A minibinder for a bacterial DUF433 domain-containing protein

Target sequence: MRDNELLRRVEVNPRVMLGKPVVRGTRIPVEQILRKLAQNIAPDEIIADFPQLVLDDVRAALEYAARLAGHFVVLSESGVRIRPLR

Starting binder, 91 residues: MSEEIRRRLDEIKEKIREELRKTFNPGIAEIIVETFVVITAFLLKQGKMSKEEMAEFVRDLAEGVREEFGKPFSDEAKELFIEFVEVMQRR

This is the structural model for those sequences.
Amino acid sequence: MRDNELLRRVEVNPRVMLGKPVVRGTRIPVEQILRKLAQNIAPDEIIADFPQLVLDDVRAALEYAARLAGHFVVLSESGVRIRPLR
Amino acid sequence: MSEEIRRRLDEIKEKIREELRKTFNPGIAEIIVETFVVITAFLLKQGKMSKEEMAEFVRDLAEGVREEFGKPFSDEAKELFIEFVEVMQRR
């Protein structure tokens, strides 16, 4: 499933930033992406601040947060929705 | 959003961060805080939460954190999470 594929873009490595989640192949912490999303900053603007990122990295950060919170992301033409897993 | 509400949210967020650092290392505390804040923002775009829905959200977050990082939230952290949601949905 595409959501599972996105989660592979998030890496937890004890030797990198004490195990905090980062975008795979980078040292960009997932929480910095999440902070910007919480501030309603558009993904294109997030990528402008972190040129190493592609759109799927931003989506992966959100999917990681949703899964950690016991929720999942539903992408539609009307936008992003968050739903409980149960 | 009024400046008073924004300041209040920042205060609660900092209290959550400090409470989490009693249990989790700083990096893990940051991902939990930012996860909570972003998911709250998206949930509130979908409608206001009742007290019961807030409790379910915080319980789901606590369970996910326990499964991923092996440690539960304190009752103090759970109360602060709920307070944050209550203040945020007033804006």
């Amino acid at each position: 499933m595409r959501d599972n594929e996105l989660l592979r873009r998030v890496e937890v490595n004890p030797r990198v930033m004490l195990g905090k989640p980062v975008v795979r192949g980078t040292r960009i912490p997932v929480e910095q992406i999440l902070r910007k999303l919480a501030q309603n900053i558009a993904p294109d603007e997030i990528i402008a601040d972190f040129p190493q990122l592609v759109l799927d990295d931003v989506r992966a950060a959100l999917e990681y947060a949703a899964r950690l919170a016991g929720h999942f992301v539903v992408l539609s033409e009307s936008g992003v929705r968050i739903r409980p897993l149960r | 959003m009024s400046e008073e509400i924004r300041r209040r949210l920042d205060e609660i967020k900092e209290k959550i961060r400090e409470e989490l650092r009693k249990t989790f290392n700083p990096g893990i505390a940051e991902i939990i805080v930012e996860t909570f804040v972003v998911i709250t923002a998206f949930l509130l775009k979908q409608g206001k939460m009742s007290k019961e829905e807030m409790a379910e959200f915080v319980r789901d977050l606590a369970e996910g954190v326990r499964e991923e990082f092996g440690k539960p939230f304190s009752d103090e952290a759970k109360e602060l999470f709920i307070e944050f949601v209550e203040v945020m949905q007033r804006r």

The site is a largely nonpolar surface formed by the target's helical Leu34, Leu37, Ala38, Leu62, Ala65, Ala66, Leu68 and Ala69 and its strand residues Val80 and Ile82, with Glu31 and Arg35 at one edge. The binder covers it with its second and third helices. All structures and outcomes here are computed, and no affinity is measured. Each candidate is built on, and compared with, the best design so far, called the template.

The first candidate has aspartate in place of the binder's Glu34, which lies against target Glu31 and forms a salt bridge with Arg35. It ranks lower. The bridge survives, but the shorter side chain holds its negative charge near Glu31, and repulsion is a likely cost.

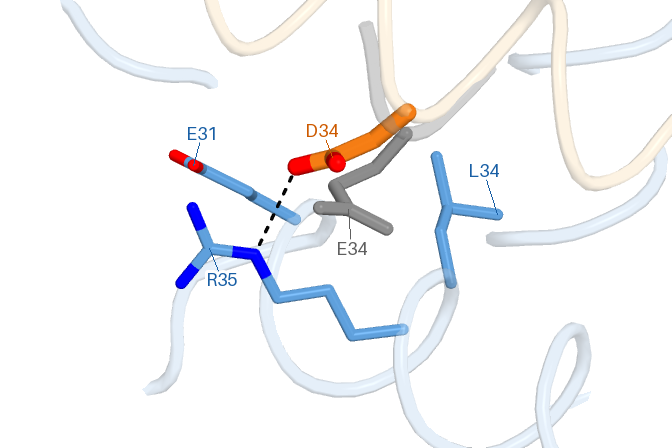
Aspartate in place of Glu34 by target Glu31, Leu34 and Arg35, with the old side chain gray, the new one orange and target residues blue. In every panel, a dashed line is a polar contact in that particular model; only those that persist from model to model count as bonds in the text.

Next comes valine in place of Phe69, a third-helix residue resting on target Leu68. Predicted affinity falls sharply, and no reliable complex emerges. Valine is probably too short to cover the leucine.

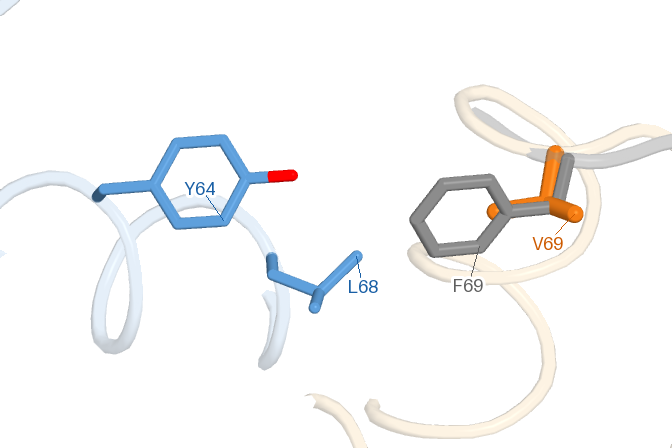
Valine in place of Phe69, drawn on the template's pose, by target Tyr64 and Leu68.

Arginine in place of the binder's Glu34 reverses the charge that pairs with target Arg35. This is predicted to weaken binding greatly, leaving the pose uncertain. Two positive side chains would plausibly repel where a salt bridge stood.

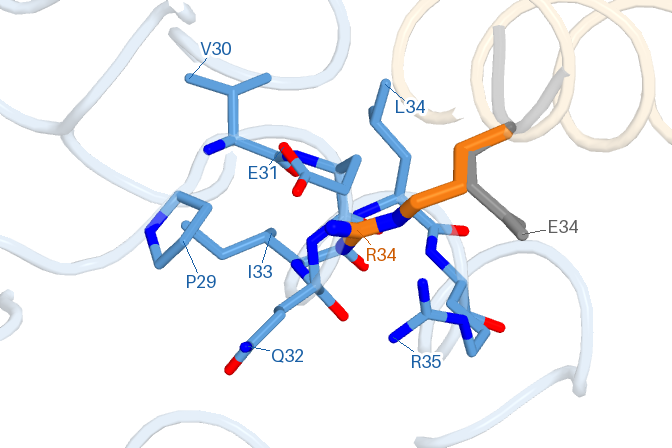
Arginine in place of Glu34, drawn on the template's pose, by target Glu31, Leu34 and Arg35.

Aspartate in place of Glu30 shortens the binder's other salt-bridge partner for target Arg35. The candidate ranks far higher and becomes the template. Asp30 pairs with target Lys20 instead and lies against Glu31, despite their like charges. A shorter residue may let the second helix settle better here, though the contacts do not fully explain so large a gain.

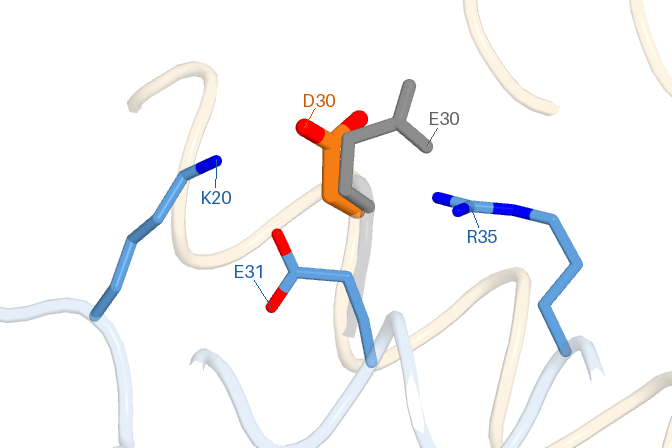
Aspartate in place of Glu30 by target Lys20, Glu31 and Arg35.

One candidate combines asparagine in place of that Asp30 with tyrosine in place of Ile39, which nestles against target Ala65, Ala66, Ala69 and Ile82. Predicted affinity falls steeply, with no dependable pose. Tyrosine may crowd the alanine patch, but its effect cannot be separated from the loss of charge at position 30.

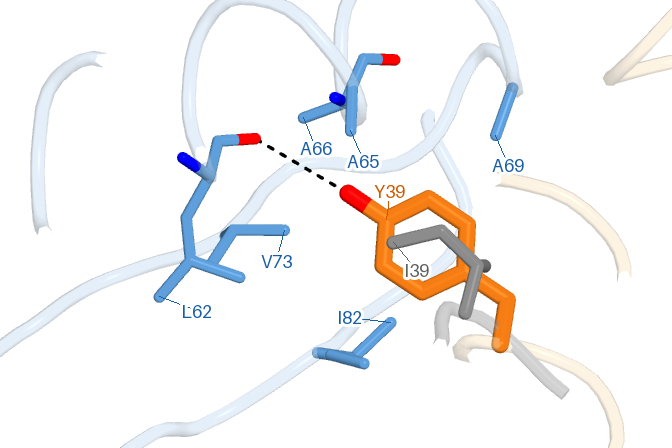
Tyrosine in place of Ile39 by target Ala65, Ala66, Ala69 and Ile82.

Tryptophan in place of Phe69 enlarges the binder's ring on target Leu68. It ranks lower. The new ring still touches Leu68, but the binder's Val65 and Glu68 no longer do, suggesting that the bulk pushes its neighbors away.

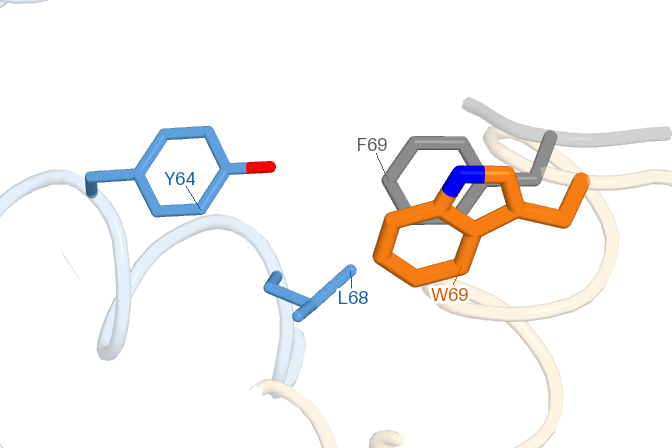
Tryptophan in place of Phe69 by target Tyr64 and Leu68.

The next candidate has threonine in place of Ile31, which touches target Pro21, Val30, Glu31 and Tyr64, and tyrosine in place of Ala41, which grazes target Ala38. The pair is predicted to strengthen binding, and both mutations enter the template. Thr31 keeps only the Pro21 contact, while Tyr41 lies on Ala38 and Asn40 and hydrogen-bonds to Asn40, as the binder's Lys45 did before. The binder's Val38 also reaches target Leu62. Tyrosine's added coverage is an appealing explanation, but neither mutation is tested alone.

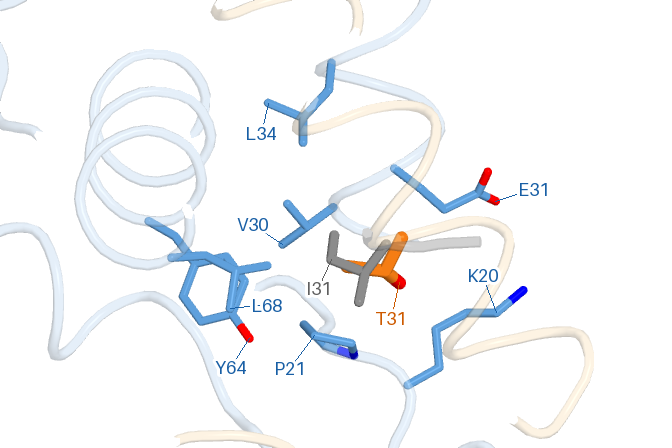
Threonine in place of Ile31 by target Pro21, Val30, Glu31 and Tyr64.

Arginine in place of Asp30, now touching target Glu31 without the Lys20 bridge, comes with phenylalanine in place of Leu43, which contacts target Ile82. The candidate ranks far lower and has no trustworthy pose. Arginine could be repelled by target Lys20 and Arg35, or the ring could crowd Ile82.

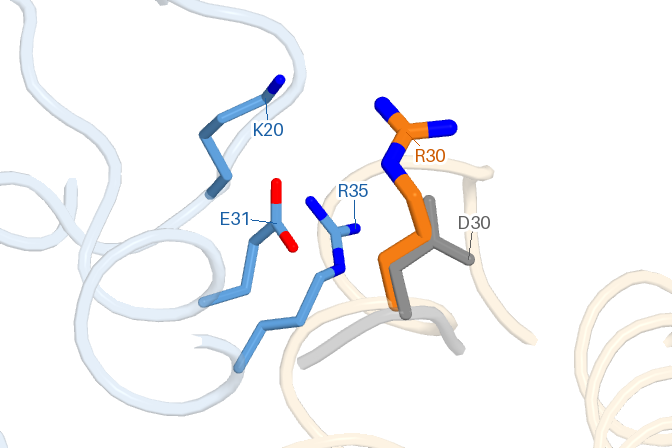
Arginine in place of Asp30 by target Lys20, Glu31 and Arg35.

Glutamine in place of Leu43, again over target Ile82, is paired with threonine in place of the binder's Glu68, which hydrogen-bonds to target Tyr64 and touches Leu68. Predicted affinity drops heavily, and the binder's placement is unresolved. One mutation makes a nonpolar contact polar and the other shortens a hydrogen-bonding side chain, so either could be responsible.

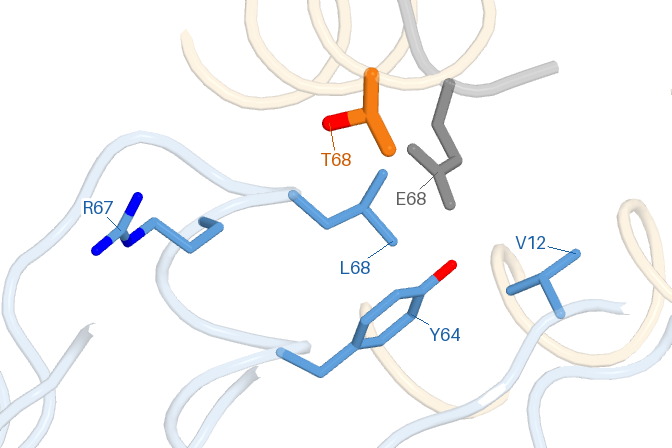
Threonine in place of Glu68 by target Tyr64, Arg67 and Leu68.

Glutamine in place of Glu63 alters a third-helix residue with no consistent target contact. The ranking is essentially unchanged, and the template keeps its glutamate. Gln63 finds no lasting partner either, which probably explains the indifference.

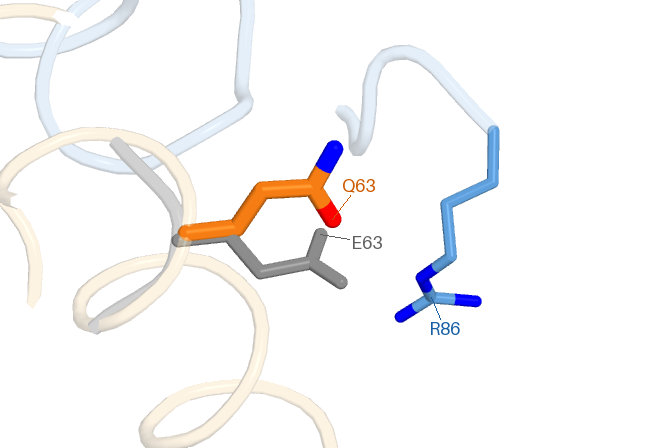
Glutamine in place of Glu63 by target Arg86.

That mutation returns alongside glutamine in place of Lys13, a first-helix residue whose positive charge sits near target Arg35. This candidate ranks lower. Neither glutamine holds a target contact. Since Gln63 alone makes no difference, the loss probably comes from position 13, although removing an apparent repulsion does not explain it.

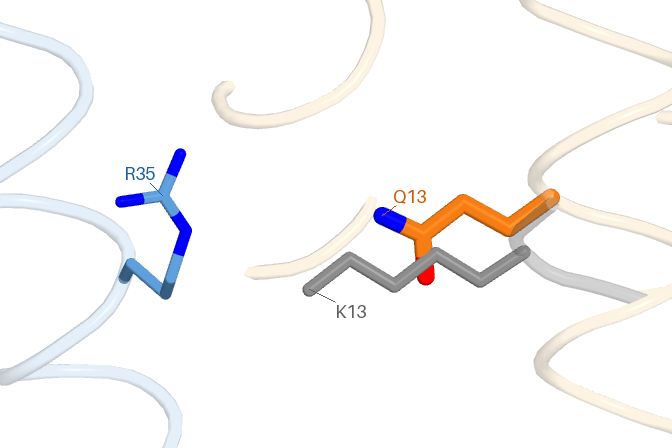
Glutamine in place of Lys13 by target Arg35.

Histidine in place of the binder's Val38 changes a residue enclosed by target Leu34, Leu37, Ala38 and Leu62. Binding is predicted to weaken severely, with no credible pose. A larger, polar ring probably cannot fit this nonpolar hollow or find hydrogen-bond partners there.

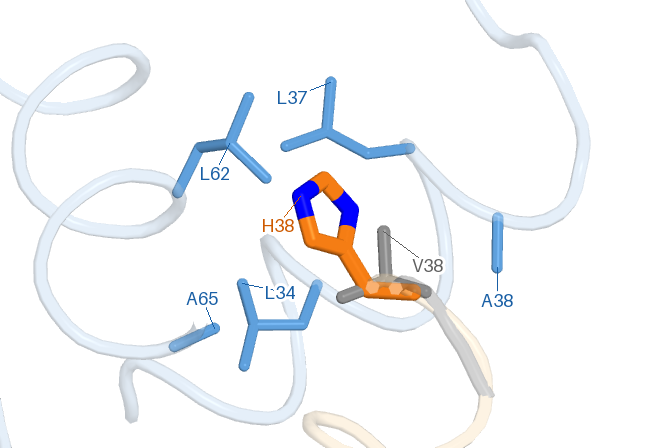
Histidine in place of Val38, drawn on the template's pose, by target Leu34, Leu37, Ala38 and Leu62.

On the third helix, tyrosine goes in place of Leu61, which sits on target Ala69. The candidate ranks far lower. Tyr61 touches Leu68 as well as Ala69, but the binder's Val38 loses target Leu62 and its Asp60 loses target His71. The ring seems to prop the surfaces apart.

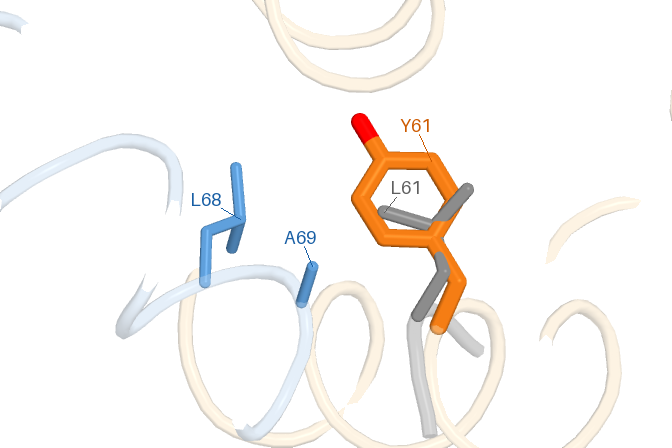
Tyrosine in place of Leu61 by target Leu68 and Ala69.

Glutamine in place of Glu34, the binder's bridge to target Arg35, accompanies tyrosine in place of Phe42, which meets target Leu62, Val80 and Ile82. Predicted affinity falls. Gln34 lies against target Glu31, Leu34 and Arg35 without a salt bridge, while Tyr42 keeps the old ring's partners. The lost charge pair or a hydroxyl in nonpolar surroundings could account for this.

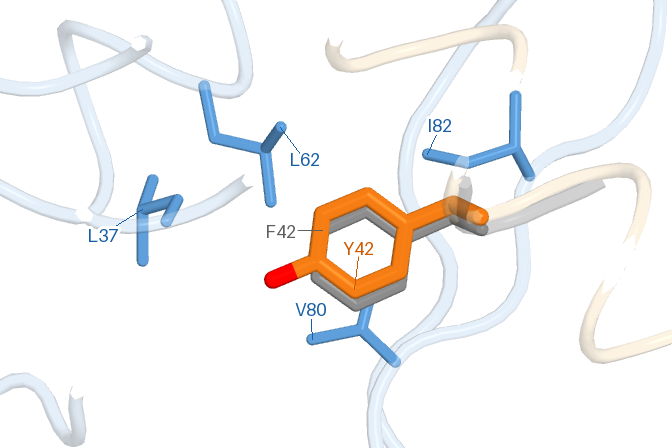
Tyrosine in place of Phe42 by target Leu37, Leu62, Val80 and Ile82.

Another candidate has alanine in place of Ile28, which brushes target Gly19 and Lys20, and proline in place of Asp30, beside target Glu31. It ranks about level with the template and is not carried forward. Ala28 has no steady contact, and Pro30 only skims Glu31. Unless the two effects cancel, compactness may matter more than charge at position 30.

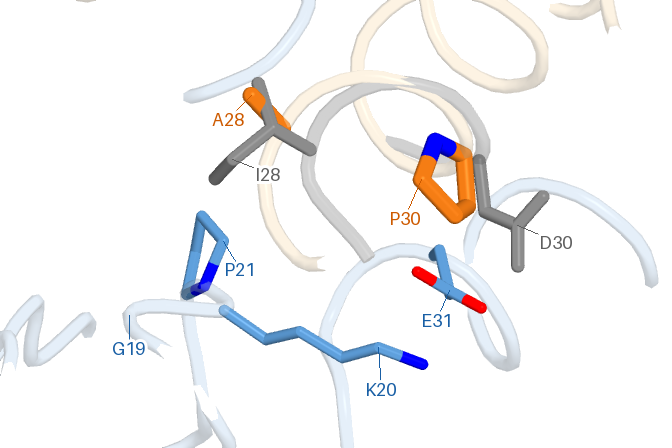
Alanine in place of Ile28 and proline in place of Asp30 by target Gly19, Lys20, Pro21 and Glu31.

Arginine in place of Phe69 puts a charged chain where the binder's ring covers target Leu68. Predicted affinity plunges, and no convincing pose is found. With the valine and tryptophan results, this suggests a need for a nonpolar group of about phenylalanine's size.

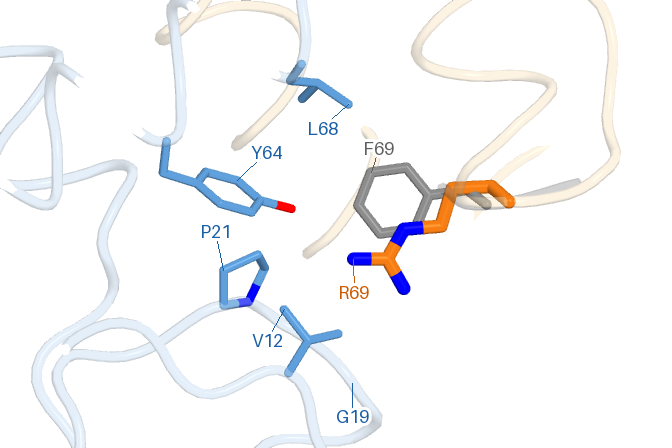
Arginine in place of Phe69, drawn on the template's pose, by target Pro21, Tyr64 and Leu68.

Lysine in place of the binder's Thr31 changes the residue lying on target Pro21. It ranks much lower, without a well-defined pose. Isoleucine and threonine both fit here, so lysine's length or partly buried charge is the likely problem.

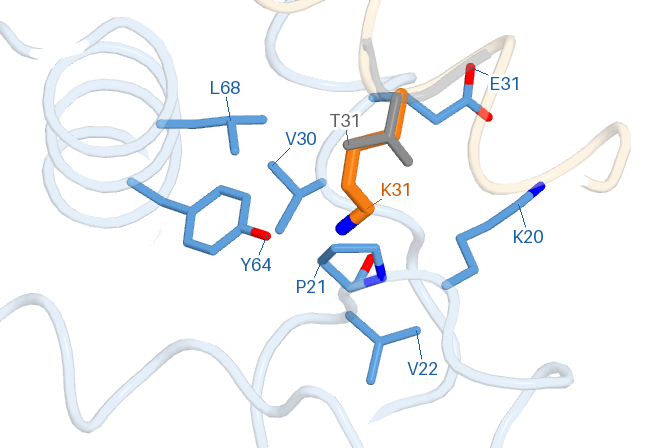
Lysine in place of Thr31, drawn on the template's pose, by target Lys20, Pro21, Val30 and Glu31.

Glycine in place of Glu63 removes a binder side chain that has no regular target partner. Predicted affinity holds roughly steady, and the template stays. Glycine makes no lasting contact either, consistent with a position outside the working interface.

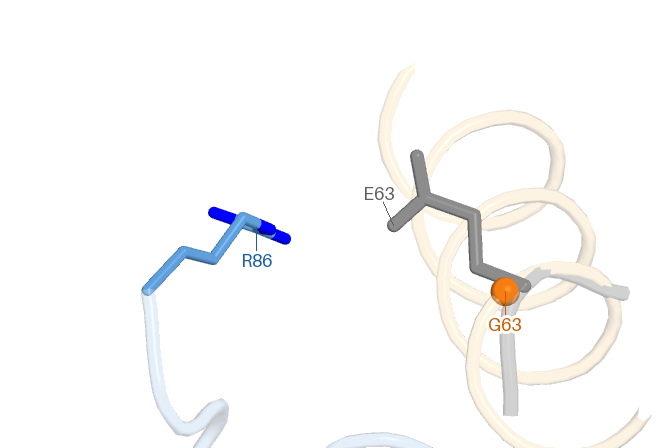
Glycine in place of Glu63 by target Arg86.

The best design overall carries aspartate in place of Glu30, threonine in place of Ile31 and tyrosine in place of Ala41. It ranks far higher than the start, and its interface is confidently predicted.

Final binder: MSEEIRRRLDEIKEKIREELRKTFNPGIADTIVETFVVITYFLLKQGKMSKEEMAEFVRDLAEGVREEFGKPFSDEAKELFIEFVEVMQRR

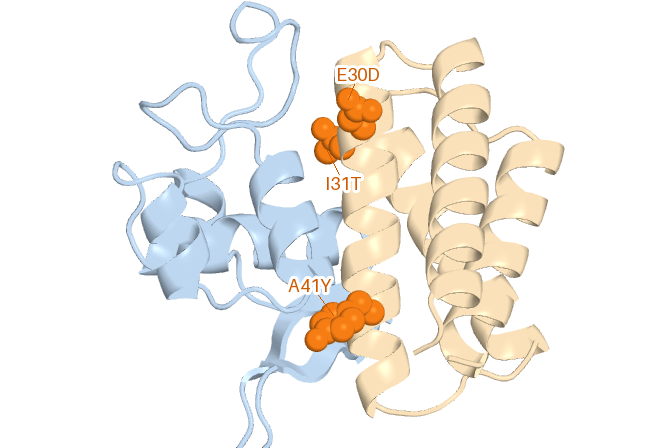
The final complex, with the target pale blue, the binder pale orange and side chains that differ from the start as orange spheres.

Against this target, the predictions favor a closely fitted nonpolar center. The clearest preferences are the binder's small Val38 in the hollow by target Leu34 and Leu37, its Leu61 on target Ala69 and its Phe69 on target Leu68. Binder Ile39, Phe42 and Leu43 continue that surface over target Ile82, and binder Glu68 hydrogen-bonds to target Tyr64, though these four are only tested in paired mutations.

At the edges, the predictions favor a full-length glutamate at binder position 34 facing target Arg35, a compact residue such as aspartate at 30, and Thr31 together with Tyr41, which reaches target Asn40. The binder's Lys13 appears worth keeping, while position 63 tolerates change. They disfavor positive charge at binder positions 31, 34 and 69, larger rings at 38, 61 and 69, and a side chain as short as valine at 69.